Designing a minibinder against a heparinase II/III domain-containing protein

The target is a heparinase II/III domain-containing protein from Rhizobiaceae, possibly a single domain of it.

Target sequence: GGLESVTASHDGYLSAFGLVHERGIGVLNGGRMIRGRDRLSRTDGSDPEAGDTGVAVARFHIHPAVAIRQNSAREIFLTAPDGEIWLFACQDGELAVEEDIFFADPSGIRASQQLTVTFAIAQQPEIQWTFSRAN

Starting binder sequence: MLFLDRFNLSTYIIIAVMDGETEGVYQVLLFDSKTNDFYLMEIPAEEIDDFTEEDFEKAPKTKLKR

Predicted starting complex, target first:
């Protein structure tokens, strides 16, 4: 489709489009949950133009040793090497698992994965997501 | 994207590396499974490809409030 990760995934490019990215992160449930909020706004704090056809992508780059399994359209399980399991959940936008590259590992280049949340800037300028312990 | 191997980083698990809200900065979400505490560490984008274990050990880590 016409969905591209132009503004939210580029270092420094949001300001060229007149947009500001704000992120809030909180810890809940005694340390068992992180809730994040990502919002795109114009520099005066107002929502983006209603006619803006831009698409943003929030990217969560995951370490290669973490096993990833998408459970549903809205839920992705992350299993750490020590057996700890985390659930990533996002009710906003479109959630996917995509290819990635991990380069700074002393053993060289390793294939890895990233989580992406794709959202239409004008229609949904704010997304909320969580990482929570599943075990 | 460049990540540090968690086995070389003592007790921290890197949950995710995110594009930061400030241009030219990545935000690294860290978890300490022994204390169940989360930390946020910021890395300038120009440094991420060369970020070493020593850089990680010295970098400020902000504990996220429960």
């Amino acid at each position: 489709g016409g969905l591209e990760s132009v503004t939210a995934s580029h270092d420094g490019y949001l300001s060229a489009f007149g947009l500001v990215h704000e992120r809030g992160i909180g810890v809940l449930n005694g340390g068992r949950m992180i809730r994040g909020r990502d919002r795109l706004s114009r520099t005066d704090g107002s929502d983006p133009e209603a006619g803006d056809t831009g698409v943003a992508v929030a990217r969560f780059h995951i370490h290669p040793a973490v096993a990833i399994r998408q459970n549903s359209a809205r839920e992705i399980f992350l299993t750490a090497p020590d057996g700890e399991i985390w659930l990533f959940a996002c009710q906003d936008g479109e959630l996917a698992v995509e290819e990635d590259i991990f380069f700074a590992d002393p053993s060289g280049i390793r294939a890895s994965q990233q989580l992406t949340v794709t959202f239409a800037i004008a229609q949904q300028p704010e997304i909320q997501w969580t990482f929570s312990r599943a075990n | 994207m460049l990540f540090l191997d968690r086995f070389n980083l003592s007790t921290y698990i890197i949950i995710a590396v995110m594009d930061g809200e400030t241009e030219g900065v990545y935000q690294v979400l860290l978890f300490d499974s022994k204390t169940n505490d989360f930390y946020l560490m910021e890395i300038p984008a120009e440094e991420i490809d060369d970020f070493t274990e020593e850089d990680f050990e010295k970098a400020p880590k902000t504990k996220l409030k429960r």

All structures and binding effects described here come from computation rather than experiment.

1. The I15T variant is one to drop, as it is predicted to bind the target worse. In the parent sequence, I15 on the binder's first strand rests against target F131; with threonine there, no reliable pose emerges. Threonine keeps isoleucine's branched shape but is smaller and polar, which suggests that this site needs hydrophobic surface.

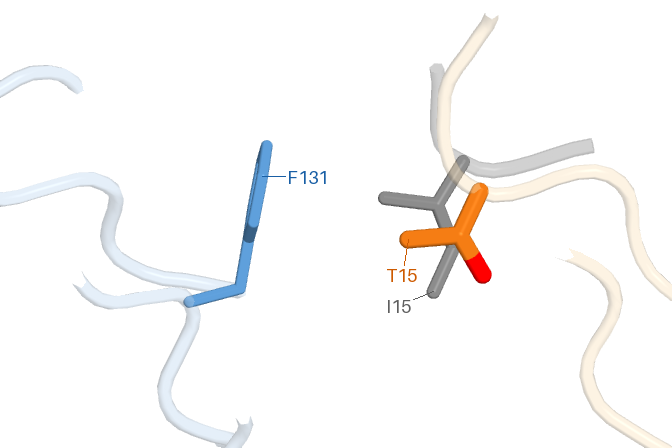
I15T beside target F131, with the old side chain in gray, the new one in orange and the target in blue. Throughout, dashed lines are the polar contacts of just the one model drawn; a bond that most other predictions lack is treated as absent in the text.

2. Predicted affinity following M18D turns out lower. Binder M18, also on the first strand, lies against target R23, F60 and W129, and the aspartate variant cannot be placed with confidence. Although an acid might pair with the arginine, the two aromatic rings probably favor methionine's long, flexible, nonpolar chain.

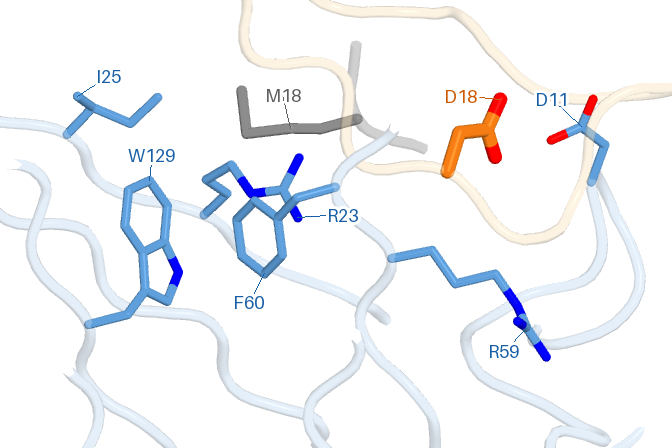
M18D overlaid on the earlier pose, near target R23, F60 and W129.

3. M18D with E21F probably impairs binding, by the prediction. The binder's loop residue E21 had touched target E22 and R23 and hydrogen-bonded to the backbone of the latter. This candidate has no dependable pose. Since M18D is harmful alone, we learn only that the phenylalanine does not rescue it.

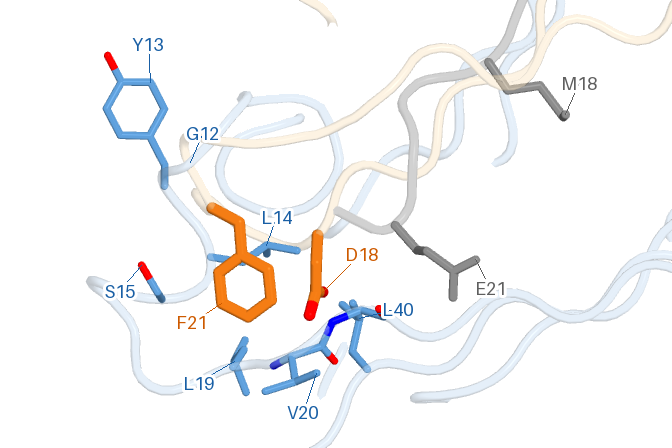
E21F and M18D overlaid on the earlier pose, with target residues including G12, Y13 and H21.

4. E23R with Q27N is expected to make the binder looser than the parent sequence. Binder E23, in a loop, had contacted target G12, while Q27 on the second strand hydrogen-bonded to target R23. The new placement is uncertain. Either the charge reversal or asparagine's shorter reach could be responsible.

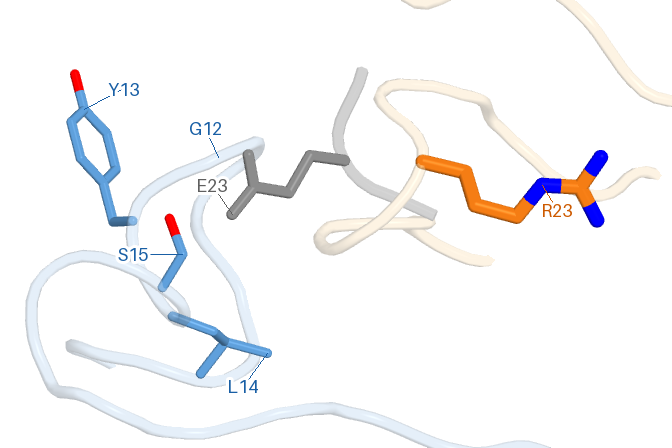
E23R overlaid on the earlier pose, near target G12, Y13, L14 and S15.

5. The variant with I15L and E21D is a keeper, predicted to bind better, and becomes the parent sequence. Binder position 15 stays hydrophobic but shifts from target F131 to W86. Binder D21 touches target H21 in place of E22 and keeps its packing and hydrogen bond with target R23. Elsewhere, binder D5 gains a salt bridge to target R110, binder L2 a backbone hydrogen bond with target F103, and binder I13 a contact with target E84. Neither substitution can be credited alone.

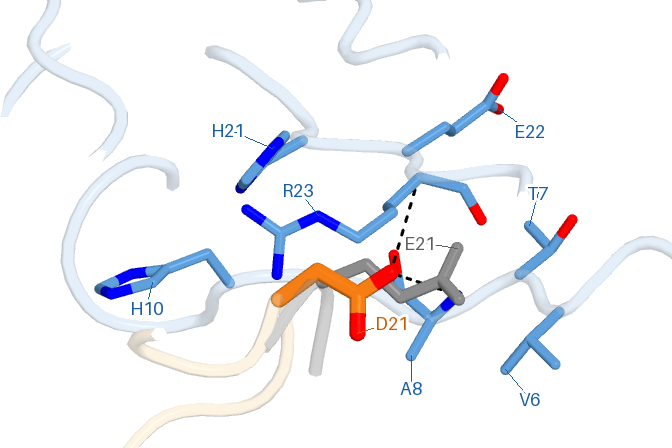
E21D among target residues including H21, E22 and R23.

6. Computed affinity following D21E and F38L turns out much lower, with no trustworthy pose. D21E lengthens the acid beside target H21 and R23, restoring the starting residue. F38L removes a ring on the binder's third strand that sat against target V27, G31, I34 and W86. Losing that packing seems the likelier cause, though it is not isolated here.

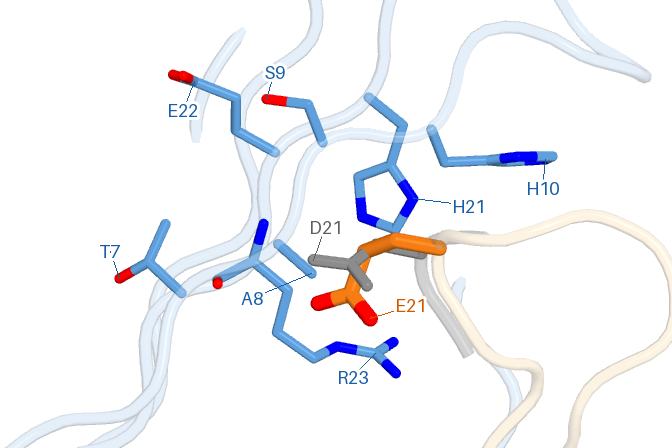
D21E near target H10, H21, E22 and R23.

7. F31Y is predicted to improve binding and is carried forward. On the binder's second strand, the ring still meets target W86, and the tyrosine now hydrogen-bonds to target R133. The added hydroxyl plausibly helps by reaching a polar partner without sacrificing packing. The binder's N-terminus also adjusts: M1 meets target I109, F3 meets target A104, and L2 moves its backbone bond from target F103 to F102.

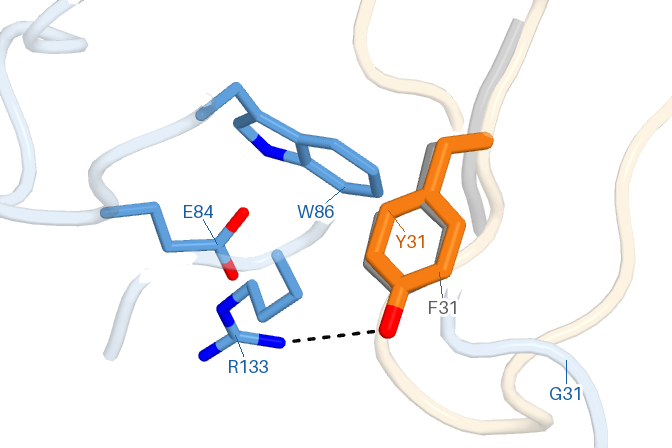
F31Y with target G31, E84, W86 and R133.

8. A16S with F38L yields what is modelled as a much looser binder than the parent sequence, without a settled pose. Binder A16, on the first strand, had touched target F60 and F131, nonpolar company for a serine hydroxyl. F38L again removes the ring from the patch around target I34. Its recurrence is suspicious, but serine may contribute too.

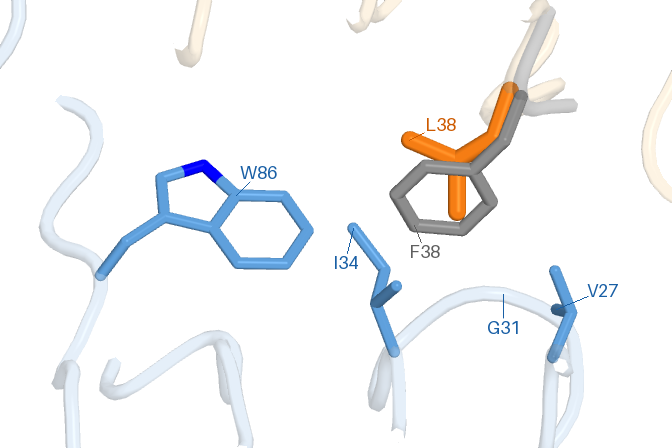
F38L with target V27, G31, I34 and W86.

9. The variant with R6K and D49H is dropped, with far worse predicted binding. Binder loop position 6 only grazes target H63 with either side chain. In the binder's helix, D49 had no stable partner, whereas H49 meets target F103. Meanwhile, binder M1 loses target I109, and binder L2 loses its packing and backbone bond with target F102. These losses may outweigh the new contact.

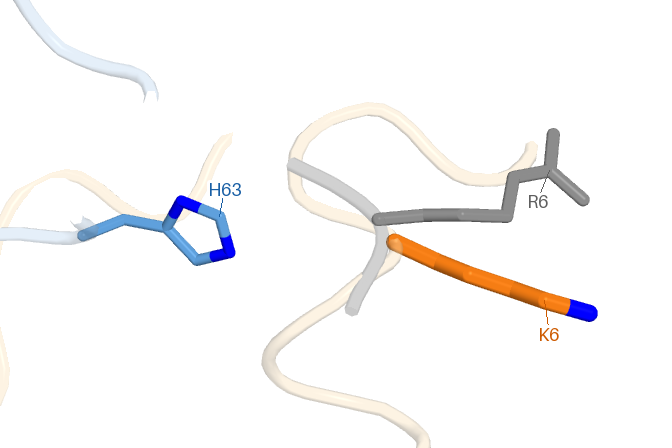
R6K beside target H63.

10. Modelled affinity following L15K turns out far lower. Binder L15 had rested on target W86, and the lysine variant finds no convincing pose. Nearby target E84 might seem to invite a positive charge, but this result, like I15T, points to a need for a nonpolar side chain.

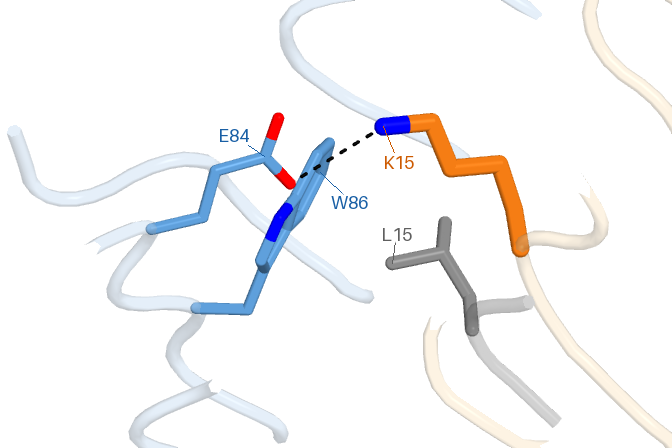
L15K with target E84 and W86.

11. E23Q probably makes no real difference to predicted binding, so the parent sequence stands. This binder loop residue trades its contact with target G12 for a faint one with target S9, and binder T22 picks up target H10. The negative charge at position 23 appears dispensable.

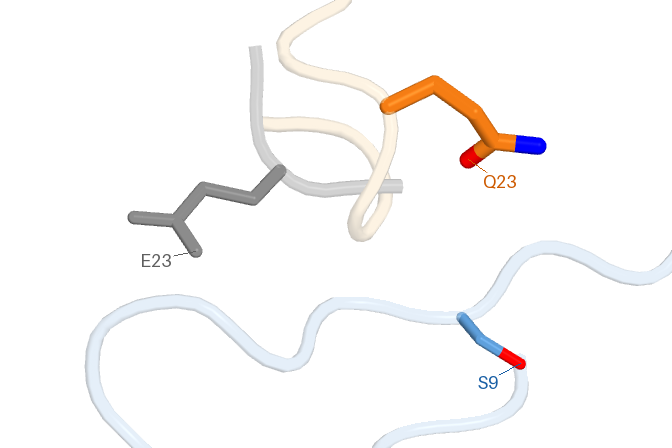
E23Q near target S9, with the old binder overlaid on the new pose.

12. D5T is expected to make the binder much looser than the parent sequence. Binder D5, in the N-terminal loop, had touched target D105 and hydrogen-bonded through its own backbone to target R110. With threonine, the pose is unresolved. Aspartate may help through attraction to that arginine or by shaping the loop.

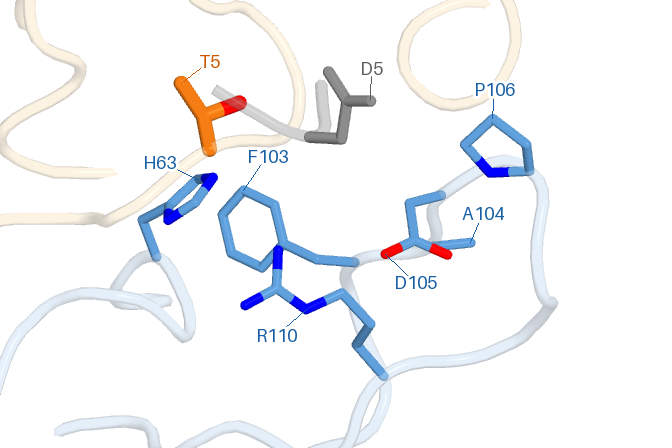
D5T overlaid on the earlier pose, near target A104, D105, P106 and R110.

13. The variant with L15D and L29M is discarded, as it is computed to bind far worse. The binder's L15 had contacted target W86, and its second-strand L29 target F131; no reliable placement remains. A charge against tryptophan fits the earlier trouble at position 15, although methionine's share is unknown.

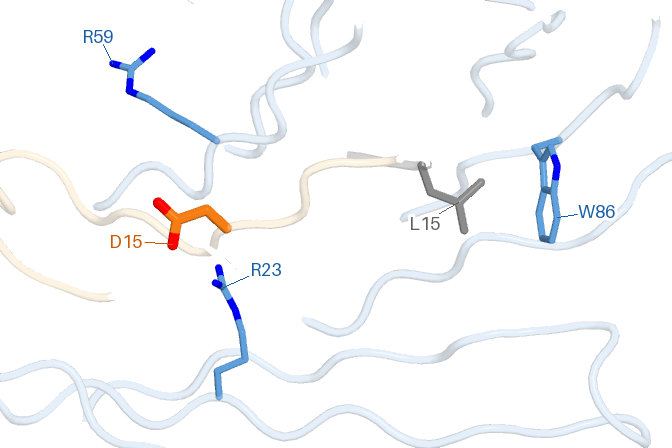
L15D overlaid on the earlier pose, with target R23, R59 and W86.

14. Predicted affinity following I13V turns out essentially unchanged, and isoleucine stays. Binder I13, on the first strand, only brushes target D82 and E84, and the shorter valine has no lasting contact. Some N-terminal contacts rearrange, but this peripheral side chain seems to contribute little.

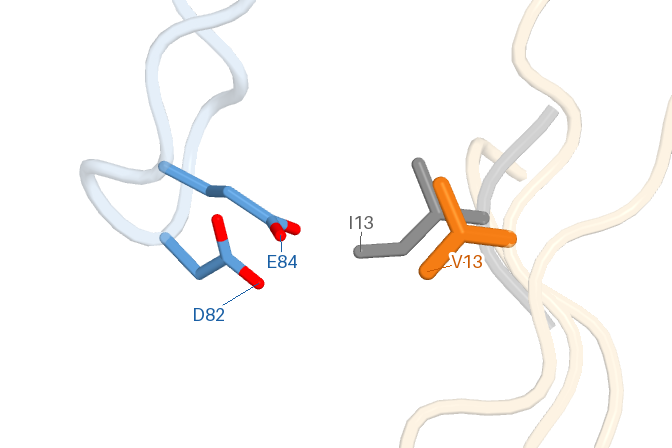
I13V near target D82 and E84.

15. D5L is predicted to impair binding severely. Where binder D5 engaged target D105 and R110, leucine merely skims target H63 and P64. Binder L2 also loses its backbone bond with target F102, and binder F7 comes away from target V66 and A80. Taken with D5T, this suggests that aspartate helps position the whole loop.

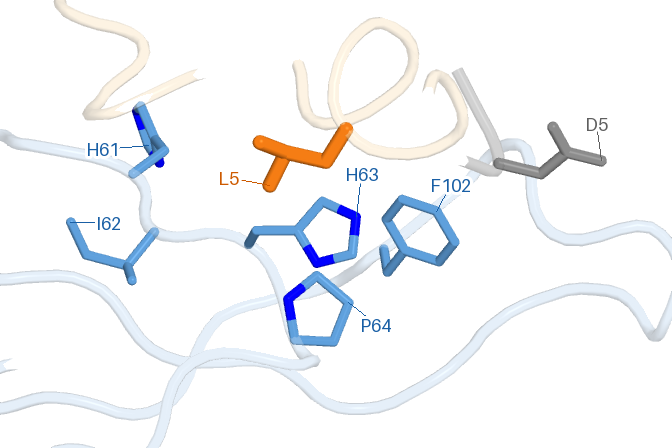
D5L near target H63, P64 and F102, with the old binder overlaid on the new pose.

16. N36V likely makes the binder looser than the parent sequence, according to the computation. Binder N36, on the third strand, lightly touches target G31 and R133. Valine packs against that glycine, and binder L64 gains target I25, but the binder's M1 and L2 lose target I109 and F102, respectively. The local contacts do not explain the decline.

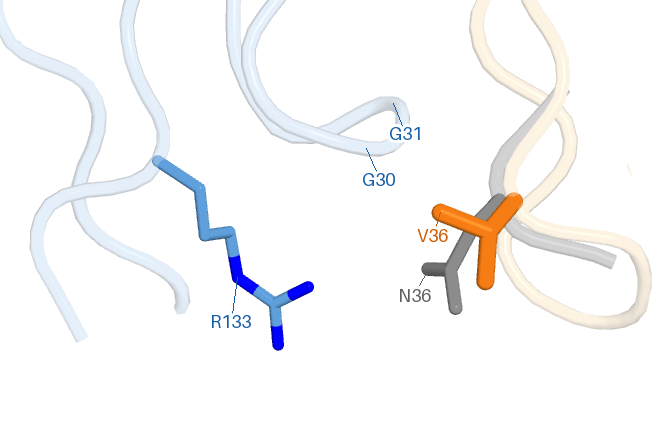
N36V with target G30, G31 and R133.

17. The variant with M1W and V17L is set aside, with much worse predicted binding and no clear pose. The binder's terminal M1 had lain against target F102, A104 and I109. Its first-strand V17 paired backbones with target H61 and touched target F102. Tryptophan may be too bulky, or leucine may support the strand less well than valine.

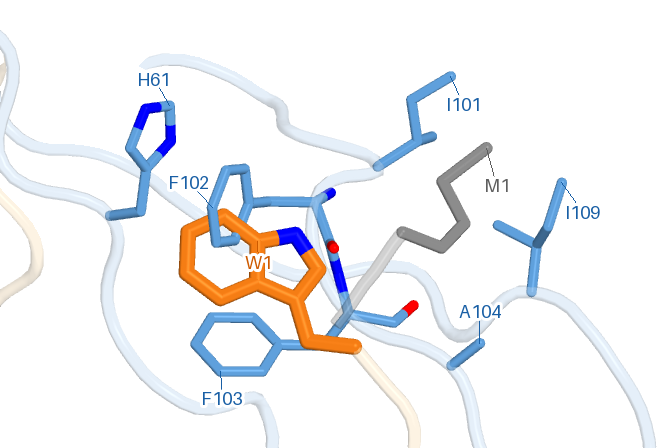
M1W overlaid on the earlier pose, near target F102, A104 and I109.

18. Computed affinity following F7L and D21V turns out higher, and both join the parent sequence. In the binder's N-terminal loop, L7 keeps phenylalanine's contacts with target H63, V66 and A80, gives up target P81, and hydrogen-bonds through its backbone to target H63. Binder D21 had by now lost steady contact, whereas V21 packs against target H21 and R23. Either the new bond or the renewed packing could account for the gain.

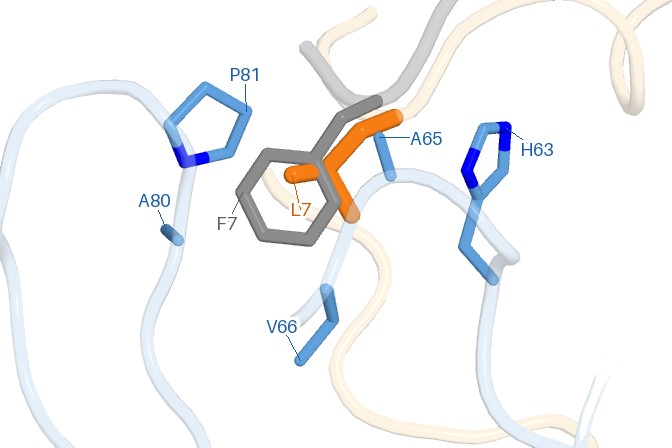
F7L with target H63, A65, V66, A80 and P81.

19. V17S with V21L is expected to impair binding greatly. Binder S17 keeps the backbone bond with target H61 but loses valine's packing against target F102 and F103. Binder L21 retains target H21 and R23, adding contact with target A8 and a backbone hydrogen bond to target H10. Elsewhere, binder L7 loses packing against target H63 and V66, and binder A16 against target F60. Lost hydrophobic contact at position 17 is a plausible cause, though the substitutions are not separated.

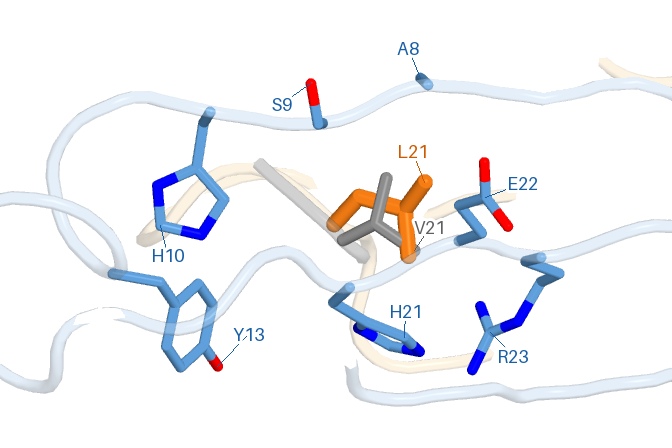
V21L among target residues including A8, H10, H21 and R23.

The best design overall is candidate 18, which carries F7L, I15L, E21V and F31Y relative to the start. It is predicted to bind far better than the starting binder, with a confidently modelled interface.

Final sequence: MLFLDRLNLSTYIILAVMDGVTEGVYQVLLYDSKTNDFYLMEIPAEEIDDFTEEDFEKAPKTKLKR

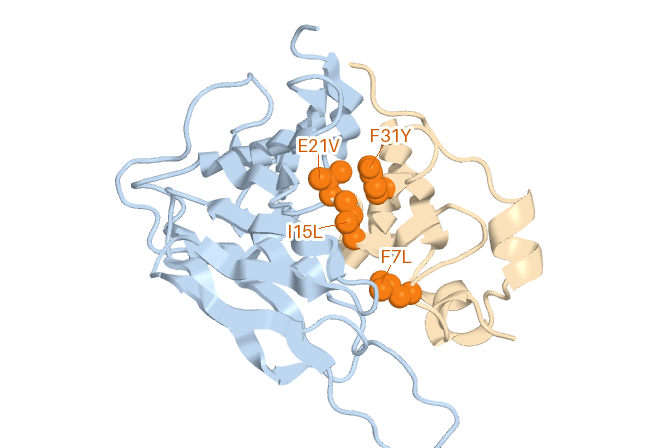
The whole final complex, with the target in pale blue, the binder in pale orange and side chains that differ from the start as orange spheres.

The predictions favor a binder whose first strand pairs with the target's backbone, through binder V17 to target H61 and binder D19 to target R59, while presenting nonpolar side chains to the target's aromatic rings. Binder L15 meets target W86, A16 meets target F60, V17 meets target F102 and F103, and M18 meets target F60 and W129. On the neighboring binder strands, L29 covers target I34 and F131, and the ring of F38 covers target V27, I34 and W86.

Around this core, they favor hydrogen bonds from binder Y31 to target R133 and from binder Q27 to target R23, with F31Y the only improvement traced to a single substitution. In the binder's loops, the preferred combination has leucine at 7, valine at 21 and aspartate at 5, although that aspartate is not among the final contacts. Binder positions 13 and 23 tolerate conservative changes.

The clearest things to avoid in the binder are polar or charged residues at 15, an acid at 18, replacement of D5, and valine at 36. Shrinking F38 or replacing V17 also looks risky, though that evidence comes only from paired substitutions.